# Antibody Fv variants against a Flavobacteriaceae STAS/SEC14 domain-containing protein

The starting design was an antibody Fv that sat across helices and loops of its target, a STAS/SEC14 domain-containing protein from Flavobacteriaceae. All complexes were modelled, and all binding outcomes were predicted from those models rather than measured.

Target sequence: MGMFKYYNQPHAEIFIFDDFLIKQVKEGQLISYEETEKLKELLDKHFKNKKVAYIANRVHSFSINPMVYKEAEKIPNLIAVAIIPGSESMRANAEFEKKFYSKPYGIFDSLTDAVKWVKGILDKENSNNK

Starting design: VH: QVQLQESGPGLVKPSETLSLTCTVSGFSISNSLLHWVRQAPGKGLEWLGVIASGGQPAYNTPFTSRLTISVDTSKNQFSLKLSSVTAADTAVYYCARLNPAFEFHWGQGTLVTVSS VL: EIVLTQSPDFQSVTPKEKVTITCRASQSIKIFLHWYQQKPDQSPKLLIKHADELLSGIPSRFSGSGSGTDFTLTINSLEAEDAATYYCQQGYSSRYTFGQGTKLEIK

In silico complex, binder last:
């Protein structure tokens, strides 16, 4: 049930669980393709051949180039993105970013709700295998 | 039509702070990556830094101790301050905006001369 | 820091010639390389984004290719109006960098 692994990268903290990860971007970061590539490396390391959901817990102020979502949607085993915005302005940004991602993308008020939602999607994906 | 216009003093004395403002018209900067780029006379383009409209900058490594970039979305403006200038900081300074649709718009540039 | 090295620095060219400019990145930037044209006393103008995507309004004689570390800008039949300085720029990192520039002059 608990966390498998913790990473403290220069731009973010990343918490690896069994079938999802939580990413917390640090204050003042600018997220572009290089940072997305580092996430892909962790997905390959911990979730190779396994469906995974990504949870963004936005506890700090930062900016993101939303074109990174076009690269993220190409990751076959990344099945859902959940965002927990820390403010109304962060919520508005997340709503704009949603337009760039074609797979399931949800915006939530709490980590509890986000985890429940991604678990539901993961369960649905696994039961539809036949 | 999107326009960017740099403004500020054209002459700055050595050791003082160079201060420029970029005013964007025709579009909101609220969803933009906002850049400053300079070009010394007869030289190539040098990227100084970027700020996302959410307020956190990234600077080119040589400028991290001298450069401040800030944004004021309510005025549709962003600014540059470069402290402790020398003659080597004489350049045309451009502001530029990149939006999520990959539309990159440049200002006309403004020459700043550092001279005593 | 991702360094972009262009070649050549300068080229004097005859109209109607095919011109090739290269850009080499110090590490993989995948396809996130862009090409700009700058004429004297003007702001840079984006020609090609993402290595090979020609912008609207740019003549079809311009093309781009490459991925990873090696990229090429090609002008397939040079016209006099193409005399300018050309820069590559990477947008892969949040800390953008430019190549040093390639100046094209007409013979």

Residues were numbered sequentially along each chain, without an antibody numbering scheme. The light chain mainly faced the target's helices. Light Y92 lay against Y33, E34 and E37, light F32 met Y33 and E71, and light K30 formed a salt bridge with E37, while light S94 reached the loop residue L30. Heavy P100 rested on target F96 and F100, with heavy N31 also at F96. Along the target's loops, heavy L33 met N65, heavy A52 met S63 and heavy A58 met L30. Heavy Q56 lay against G28 and hydrogen-bonded to E27.

Each mutant was made from and compared with the baseline, the best design up to that point.

## The CDR3 loops and their neighbours

Heavy L98G/P100R came out behind in the prediction. Heavy L98 had made no lasting target contact, whereas P100 had rested on the rings of target F96 and F100. The mutant could not be placed reliably. A charged arginine may have suited that aromatic patch poorly, or glycine may have loosened CDR-H3, but the two effects were not separated.

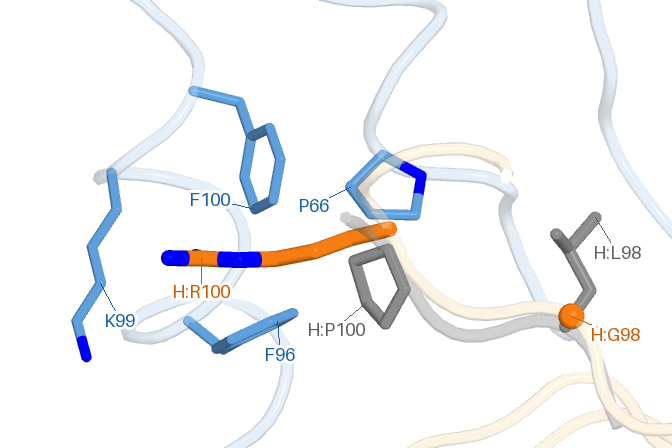
Heavy L98G/P100R laid onto the baseline pose near target P66, F96, K99 and F100, with old side chains in gray, new ones in orange and target residues in blue. Throughout, dashed lines are the polar contacts of just the one model drawn; the text counts only contacts that most of the models share.

Light Y92A was expected to reduce affinity greatly. The tyrosine, in CDR-L3, had covered target Y33, E34 and E37 while its backbone hydrogen-bonded to those of Y33 and E34. Alanine could in principle make the same backbone bonds, yet no dependable pose emerged, which suggested that the large ring helped hold the loop against the helix.

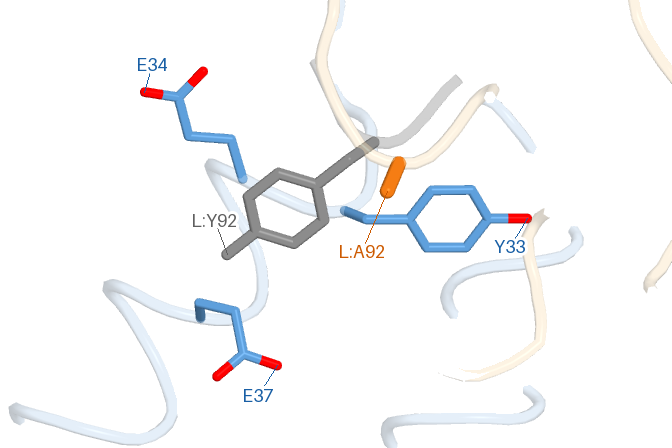
Light Y92A beside target Y33, E34 and E37.

With heavy Q56L/light G91T, computed binding went down. Leucine could not repeat the hydrogen bond from heavy Q56 to target E27, and threonine added a branched side chain where light G91 had grazed target S32 and Y33. Either lost bonding or crowding was plausible, as the mutant's placement was uncertain.

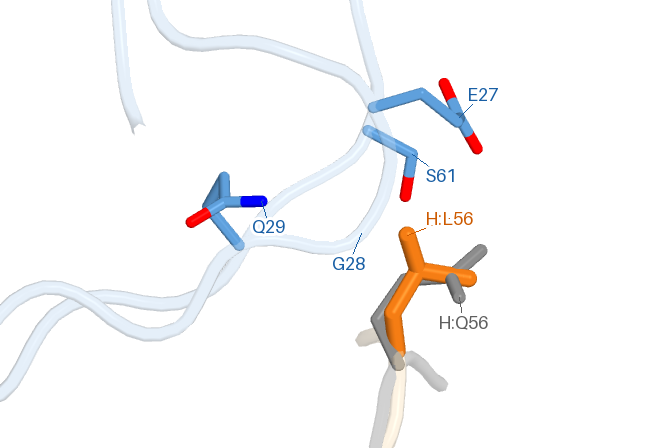
Heavy Q56L laid onto the baseline pose near target E27, G28, Q29 and S61.

Heavy G55Q/light F32V was inferior by the score. Heavy G55 in CDR-H2 had only brushed target S63, while light F32 in CDR-L1 had leaned on target Y33 and E71. The model settled on no clear arrangement. Valine may have been too short to replace the ring, or glutamine may have strained a turn suited to glycine. The starting design remained the baseline.

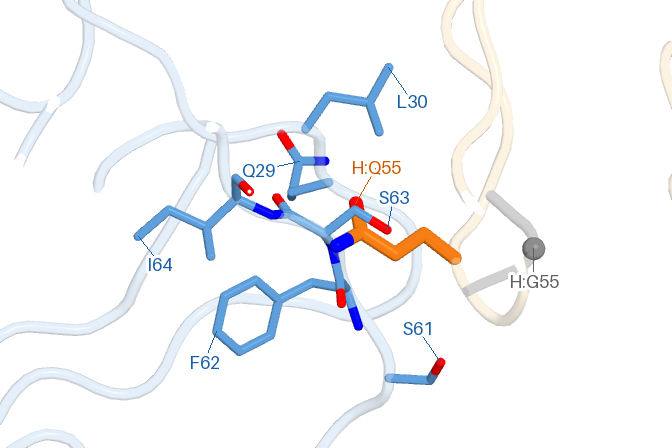
Heavy G55Q laid onto the baseline pose near target Q29, L30 and S61 to I64.

## CDR-H1, CDR-H2 and the light-chain flank

Heavy P57L/light S93T came out ahead in the prediction and became the baseline. Heavy P57 had skimmed target G28 and L30. In a shifted pose, heavy L57 made a backbone hydrogen bond to target S63, while light T93, like the serine, stayed at the fringe of target S32 and E34. Heavy S30 gained a backbone hydrogen bond to target K99, heavy L33 reached M67, and heavy A52 reached F96. In exchange, heavy N31, Q56 and A58 lost their packing against target F96, G28 and L30, respectively. Removing proline may have freed CDR-H2 to settle differently, though neither mutation was tested alone.

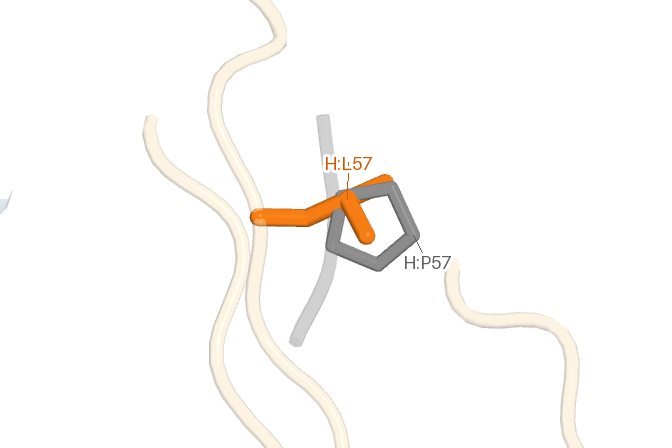
Heavy P57L, with the old binder laid onto the new pose and no target residue near enough to draw.

Heavy S30E/S32M was expected to hurt. Heavy E30 lacked the serine's backbone bond to target K99 and only grazed F96, and heavy M32 lost the faint F96 contact that S32 had made. Heavy N31 picked up a hydrogen bond to K99, but the two longer side chains in CDR-H1 found no firm partner.

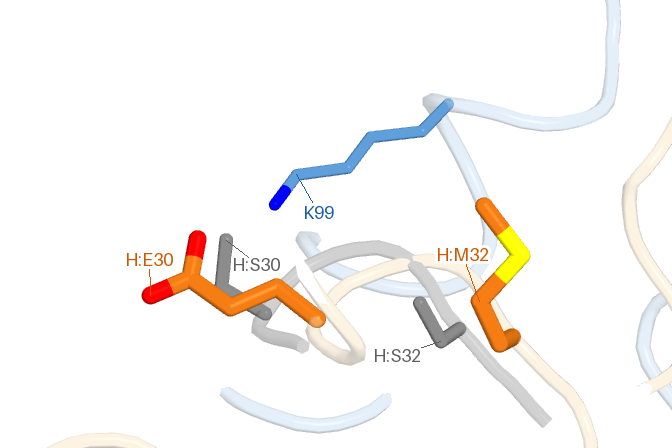
Heavy S30E/S32M near target K99.

Heavy Q56R/light Y96F left computed binding about level and was not kept. In this pose heavy Q56 had only brushed target S63, I64 and P66, and arginine brushed S63 alone. Light F96 gave up the tyrosine's marginal contact with target N65. Apparently neither position had much to lose in this arrangement.

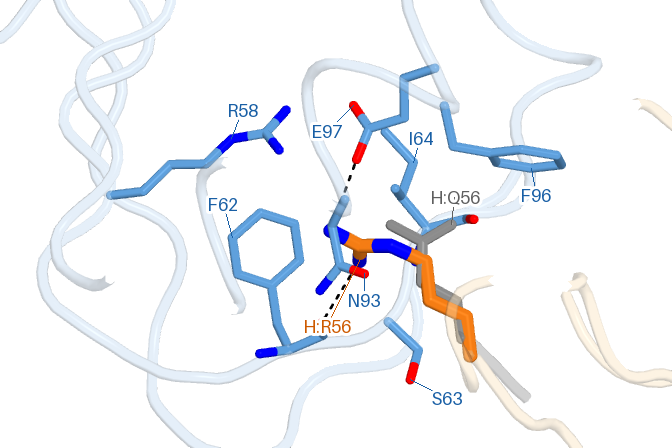
Heavy Q56R with target R58, F62, S63, I64, N93, F96 and E97.

Heavy L33A fell far behind in the prediction. The leucine had nestled against target P66, M67 and F96, and with alanine the Fv found no reliable placement. A lone methyl group was probably too small to support this part of the interface.

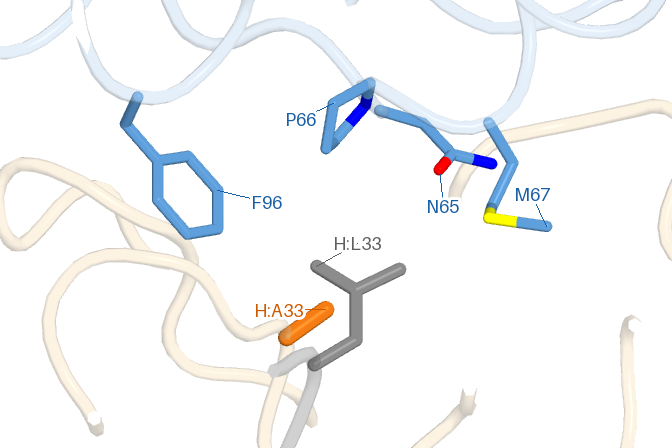
Heavy L33A laid onto the baseline pose near target N65, P66, M67 and F96.

For light E53W/Y92N, computed binding dropped steeply. Light E53 in CDR-L2 had scarcely reached target K74, whereas Y92 had still covered target Y33, E34 and E37 and made its backbone bonds. No trustworthy pose resulted. The outcome echoed light Y92A and fitted a need for the ring, although the bulky tryptophan could also have contributed.

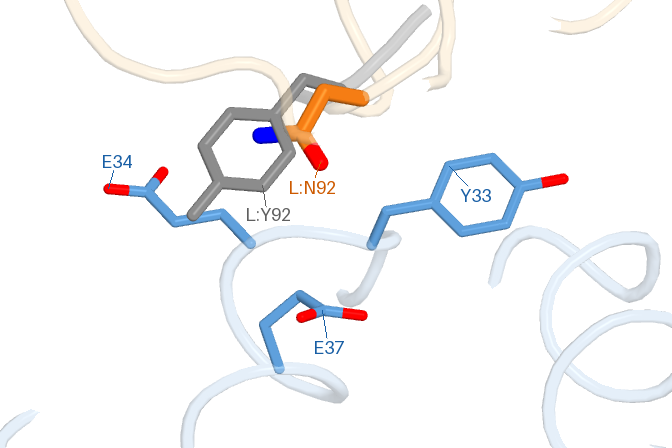
Light Y92N laid onto the baseline pose beside target Y33, E34 and E37.

Heavy L33Q was expected to enhance affinity, and it joined heavy P57L and light S93T in the baseline. Glutamine left the leucine's site at target P66, M67 and F96 and only lightly touched L30 and S63. The pose moved again, giving up the contacts of heavy S30, A52 and L57 with target K99, F96 and S63. Heavy Q56 now lay against target G28 and L30 and hydrogen-bonded to S61. The benefit therefore seemed indirect: glutamine, polar but much bulkier than alanine, may have supported a different seating of the heavy chain.

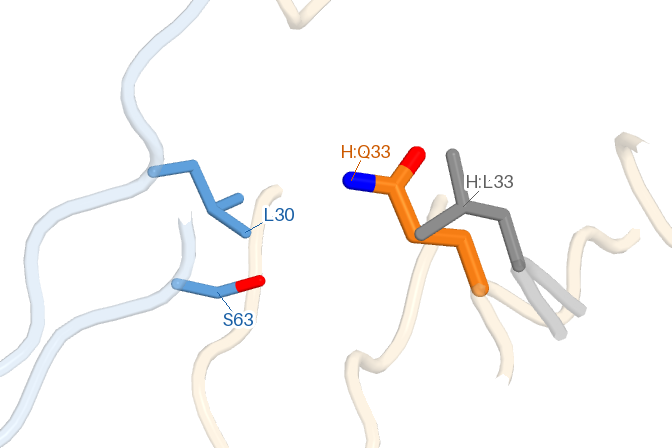
Heavy L33Q near target L30 and S63, with the old binder laid onto the new pose.

## The target's loops around L30 and N65

Light S94Y was far inferior by the score. The serine had sat against target L30 and hydrogen-bonded to its backbone. Tyrosine spread over target L30, I31, S32 and N65 and bonded to the backbone of N65 instead. This wider contact did not explain the result, though the small serine and its particular hydrogen bond may have fitted the site better.

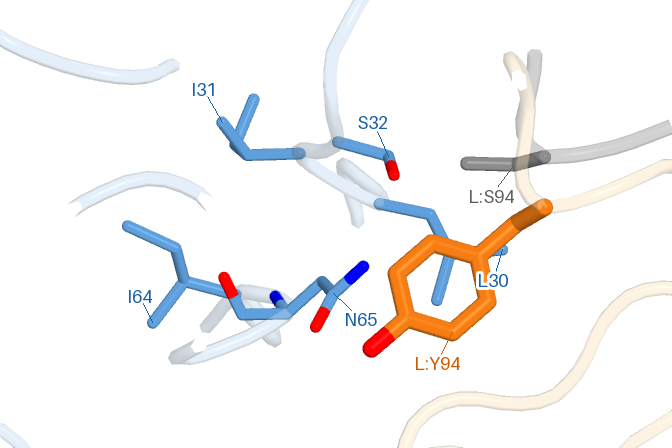
Light S94Y among target L30, I31, S32, I64 and N65.

Heavy Q56L/F102M was expected to hurt badly. Heavy Q56 had lain across target G28, L30, F62 and S63 and bonded to S61, but leucine moved to I64 and N65. Heavy F102 in CDR-H3 had met target Y33, N65 and M67, of which methionine kept only M67. As the pose shifted, heavy Q33, S53 and G55 gained contacts with target N65, F96 and S63. Meanwhile light K30 lost its salt bridge to E37, light T93 its packing against E34, and light S94 its bond to L30. The loosened light chain may have outweighed the heavy chain's gains.

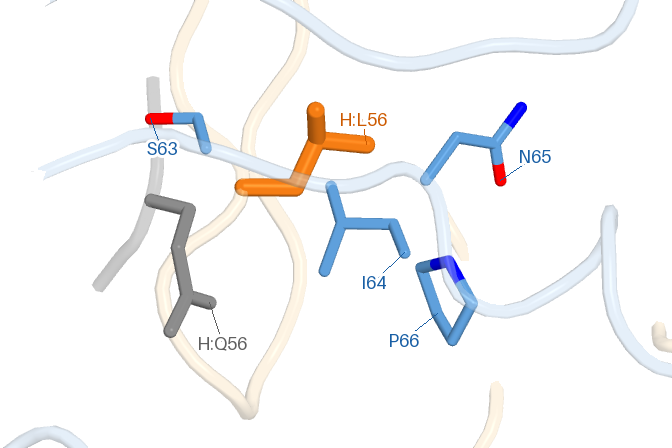
Heavy Q56L near target S63 to P66, with the old binder laid onto the new pose.

Heavy Q56I came out about even in the prediction, so glutamine stayed. Isoleucine covered the same target residues, G28, L30, F62 and S63, without the hydrogen bond to S61. Heavy S53 gained a bond to target S63, and light S94 lost its bond to L30. The S61 bond thus appeared dispensable when the packing was preserved.

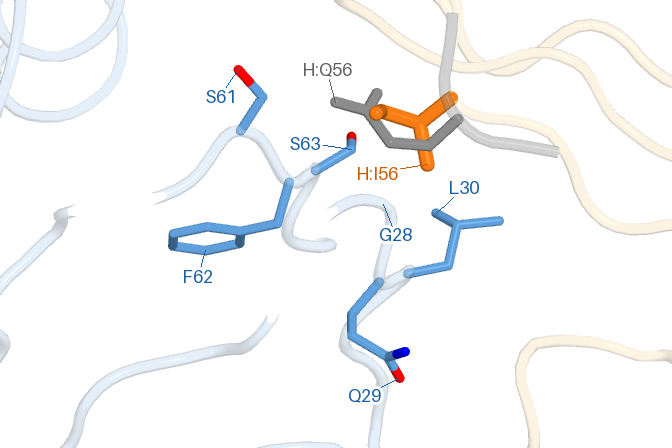
Heavy Q56I between target G28 to L30 and S61 to S63.

With heavy F102Q, computed binding rose sharply, and the mutation was carried into the baseline. Phenylalanine had touched target Y33, N65 and M67. Glutamine let go of Y33, stayed against N65 and M67, and added a hydrogen bond to N65. Its amide probably gave the target's asparagine a polar partner that neither phenylalanine nor methionine could match.

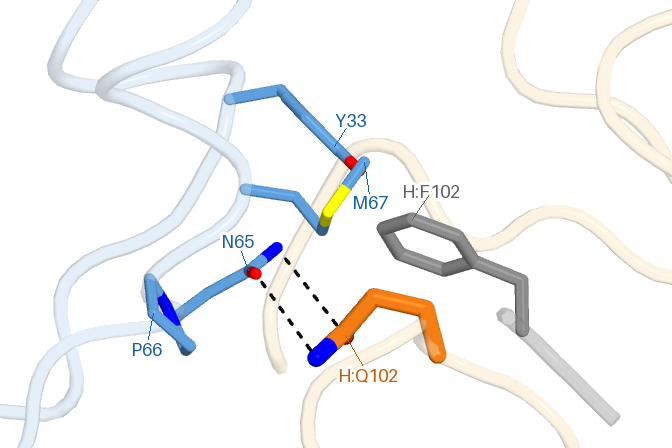
Heavy F102Q with target Y33, N65, P66 and M67.

Heavy L57Y was roughly equivalent by the score and was not adopted. Leucine and tyrosine both merely skimmed target L30, so the larger ring seemed to have little to engage at this edge of the interface.

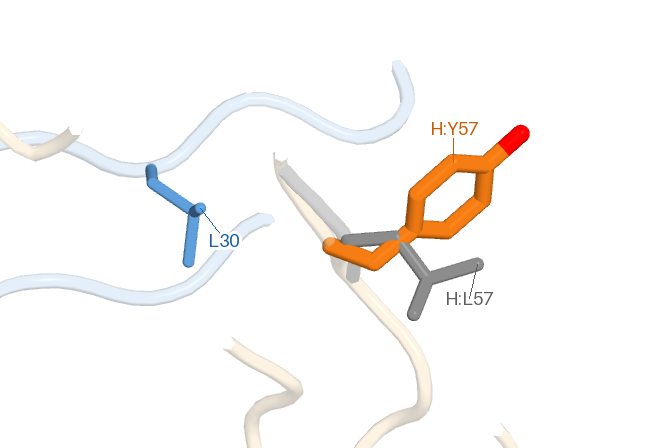
Heavy L57Y near target L30.

## The helical surfaces at target E34 and F96

Heavy N31E/light T93Y was expected to reduce affinity substantially. Heavy N31 had rested on target F96 and light T93 on target E34, and the mutant could not be positioned with confidence. A negative charge beside the phenyl ring, excess bulk beside the helix, or both could have been responsible.

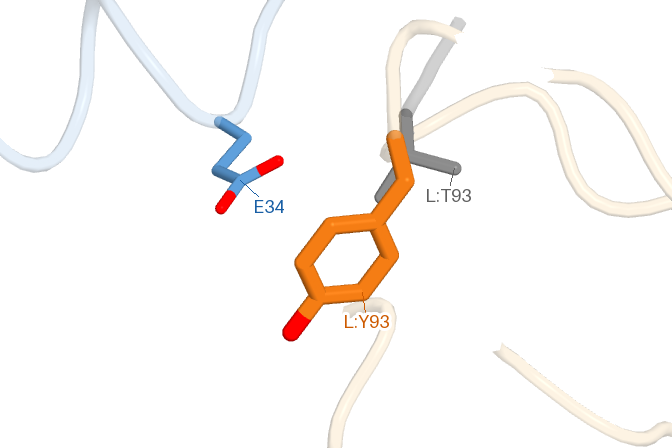
Light T93Y beside target E34.

Heavy A52Y/P100M came out far behind in the prediction. Heavy A52 had grazed target L30 and S63, whereas tyrosine pressed against S63, I64 and N65. Methionine kept the proline's contact with target F100 but not F96. Light Y92 gained a backbone bond to target Y33, but heavy Q102 lost both its bond and its packing with N65, and light S94 lost its bond to L30. The new tyrosine may have displaced heavy Q102 from N65, though its effect could not be separated from the loss of proline.

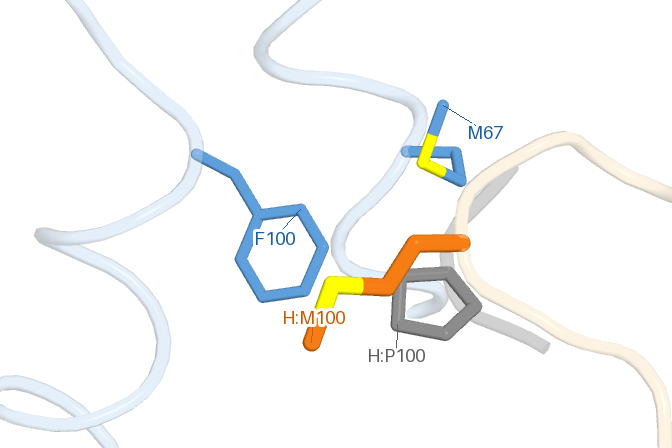
Heavy P100M near target M67 and F100, with the old binder laid onto the new pose.

## The interface as a whole

The best design of the series carried heavy L33Q/P57L/F102Q and light S93T. It came out far ahead of the start in the prediction, with a confidently modelled interface.

Final design: VH: QVQLQESGPGLVKPSETLSLTCTVSGFSISNSQLHWVRQAPGKGLEWLGVIASGGQLAYNTPFTSRLTISVDTSKNQFSLKLSSVTAADTAVYYCARLNPAQEFHWGQGTLVTVSS VL: EIVLTQSPDFQSVTPKEKVTITCRASQSIKIFLHWYQQKPDQSPKLLIKHADELLSGIPSRFSGSGSGTDFTLTINSLEAEDAATYYCQQGYTSRYTFGQGTKLEIK

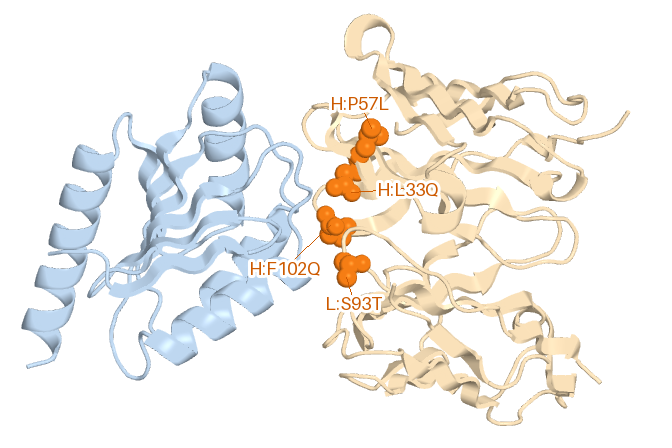
The whole final complex, with the target in pale blue, the binder in pale orange and side chains that differ from the start as orange spheres.

On the light chain, the predictions favored a large aromatic side chain, Y92, against the target helix at Y33, E34 and E37. Beside it, light F32 met target Y33 and E71, light T93 met E34, and the positive light K30 paired with E37 despite the like charge of target K40 nearby. At target L30, the small hydrogen-bonding light S94 was preferred to tyrosine.

On the heavy chain, they favored glutamine at 102, as a polar partner for target N65, and at 33, where it seemed to act through the pose. Heavy P100 and N31 covered the target's aromatic patch around F96, and were replaced only in double mutants that fell behind. Heavy 56 could be glutamine or isoleucine, both spanning the target loops at L30 and F62, and heavy 57 accepted leucine or tyrosine.

The predictions argued against shrinking light Y92, cutting heavy 33 down to alanine, and adding bulky rings near target N65, clearly at light 94 and possibly at heavy 52. Overall, they favored side chains matched in size and polarity to their sites over ones that simply touched more of the target.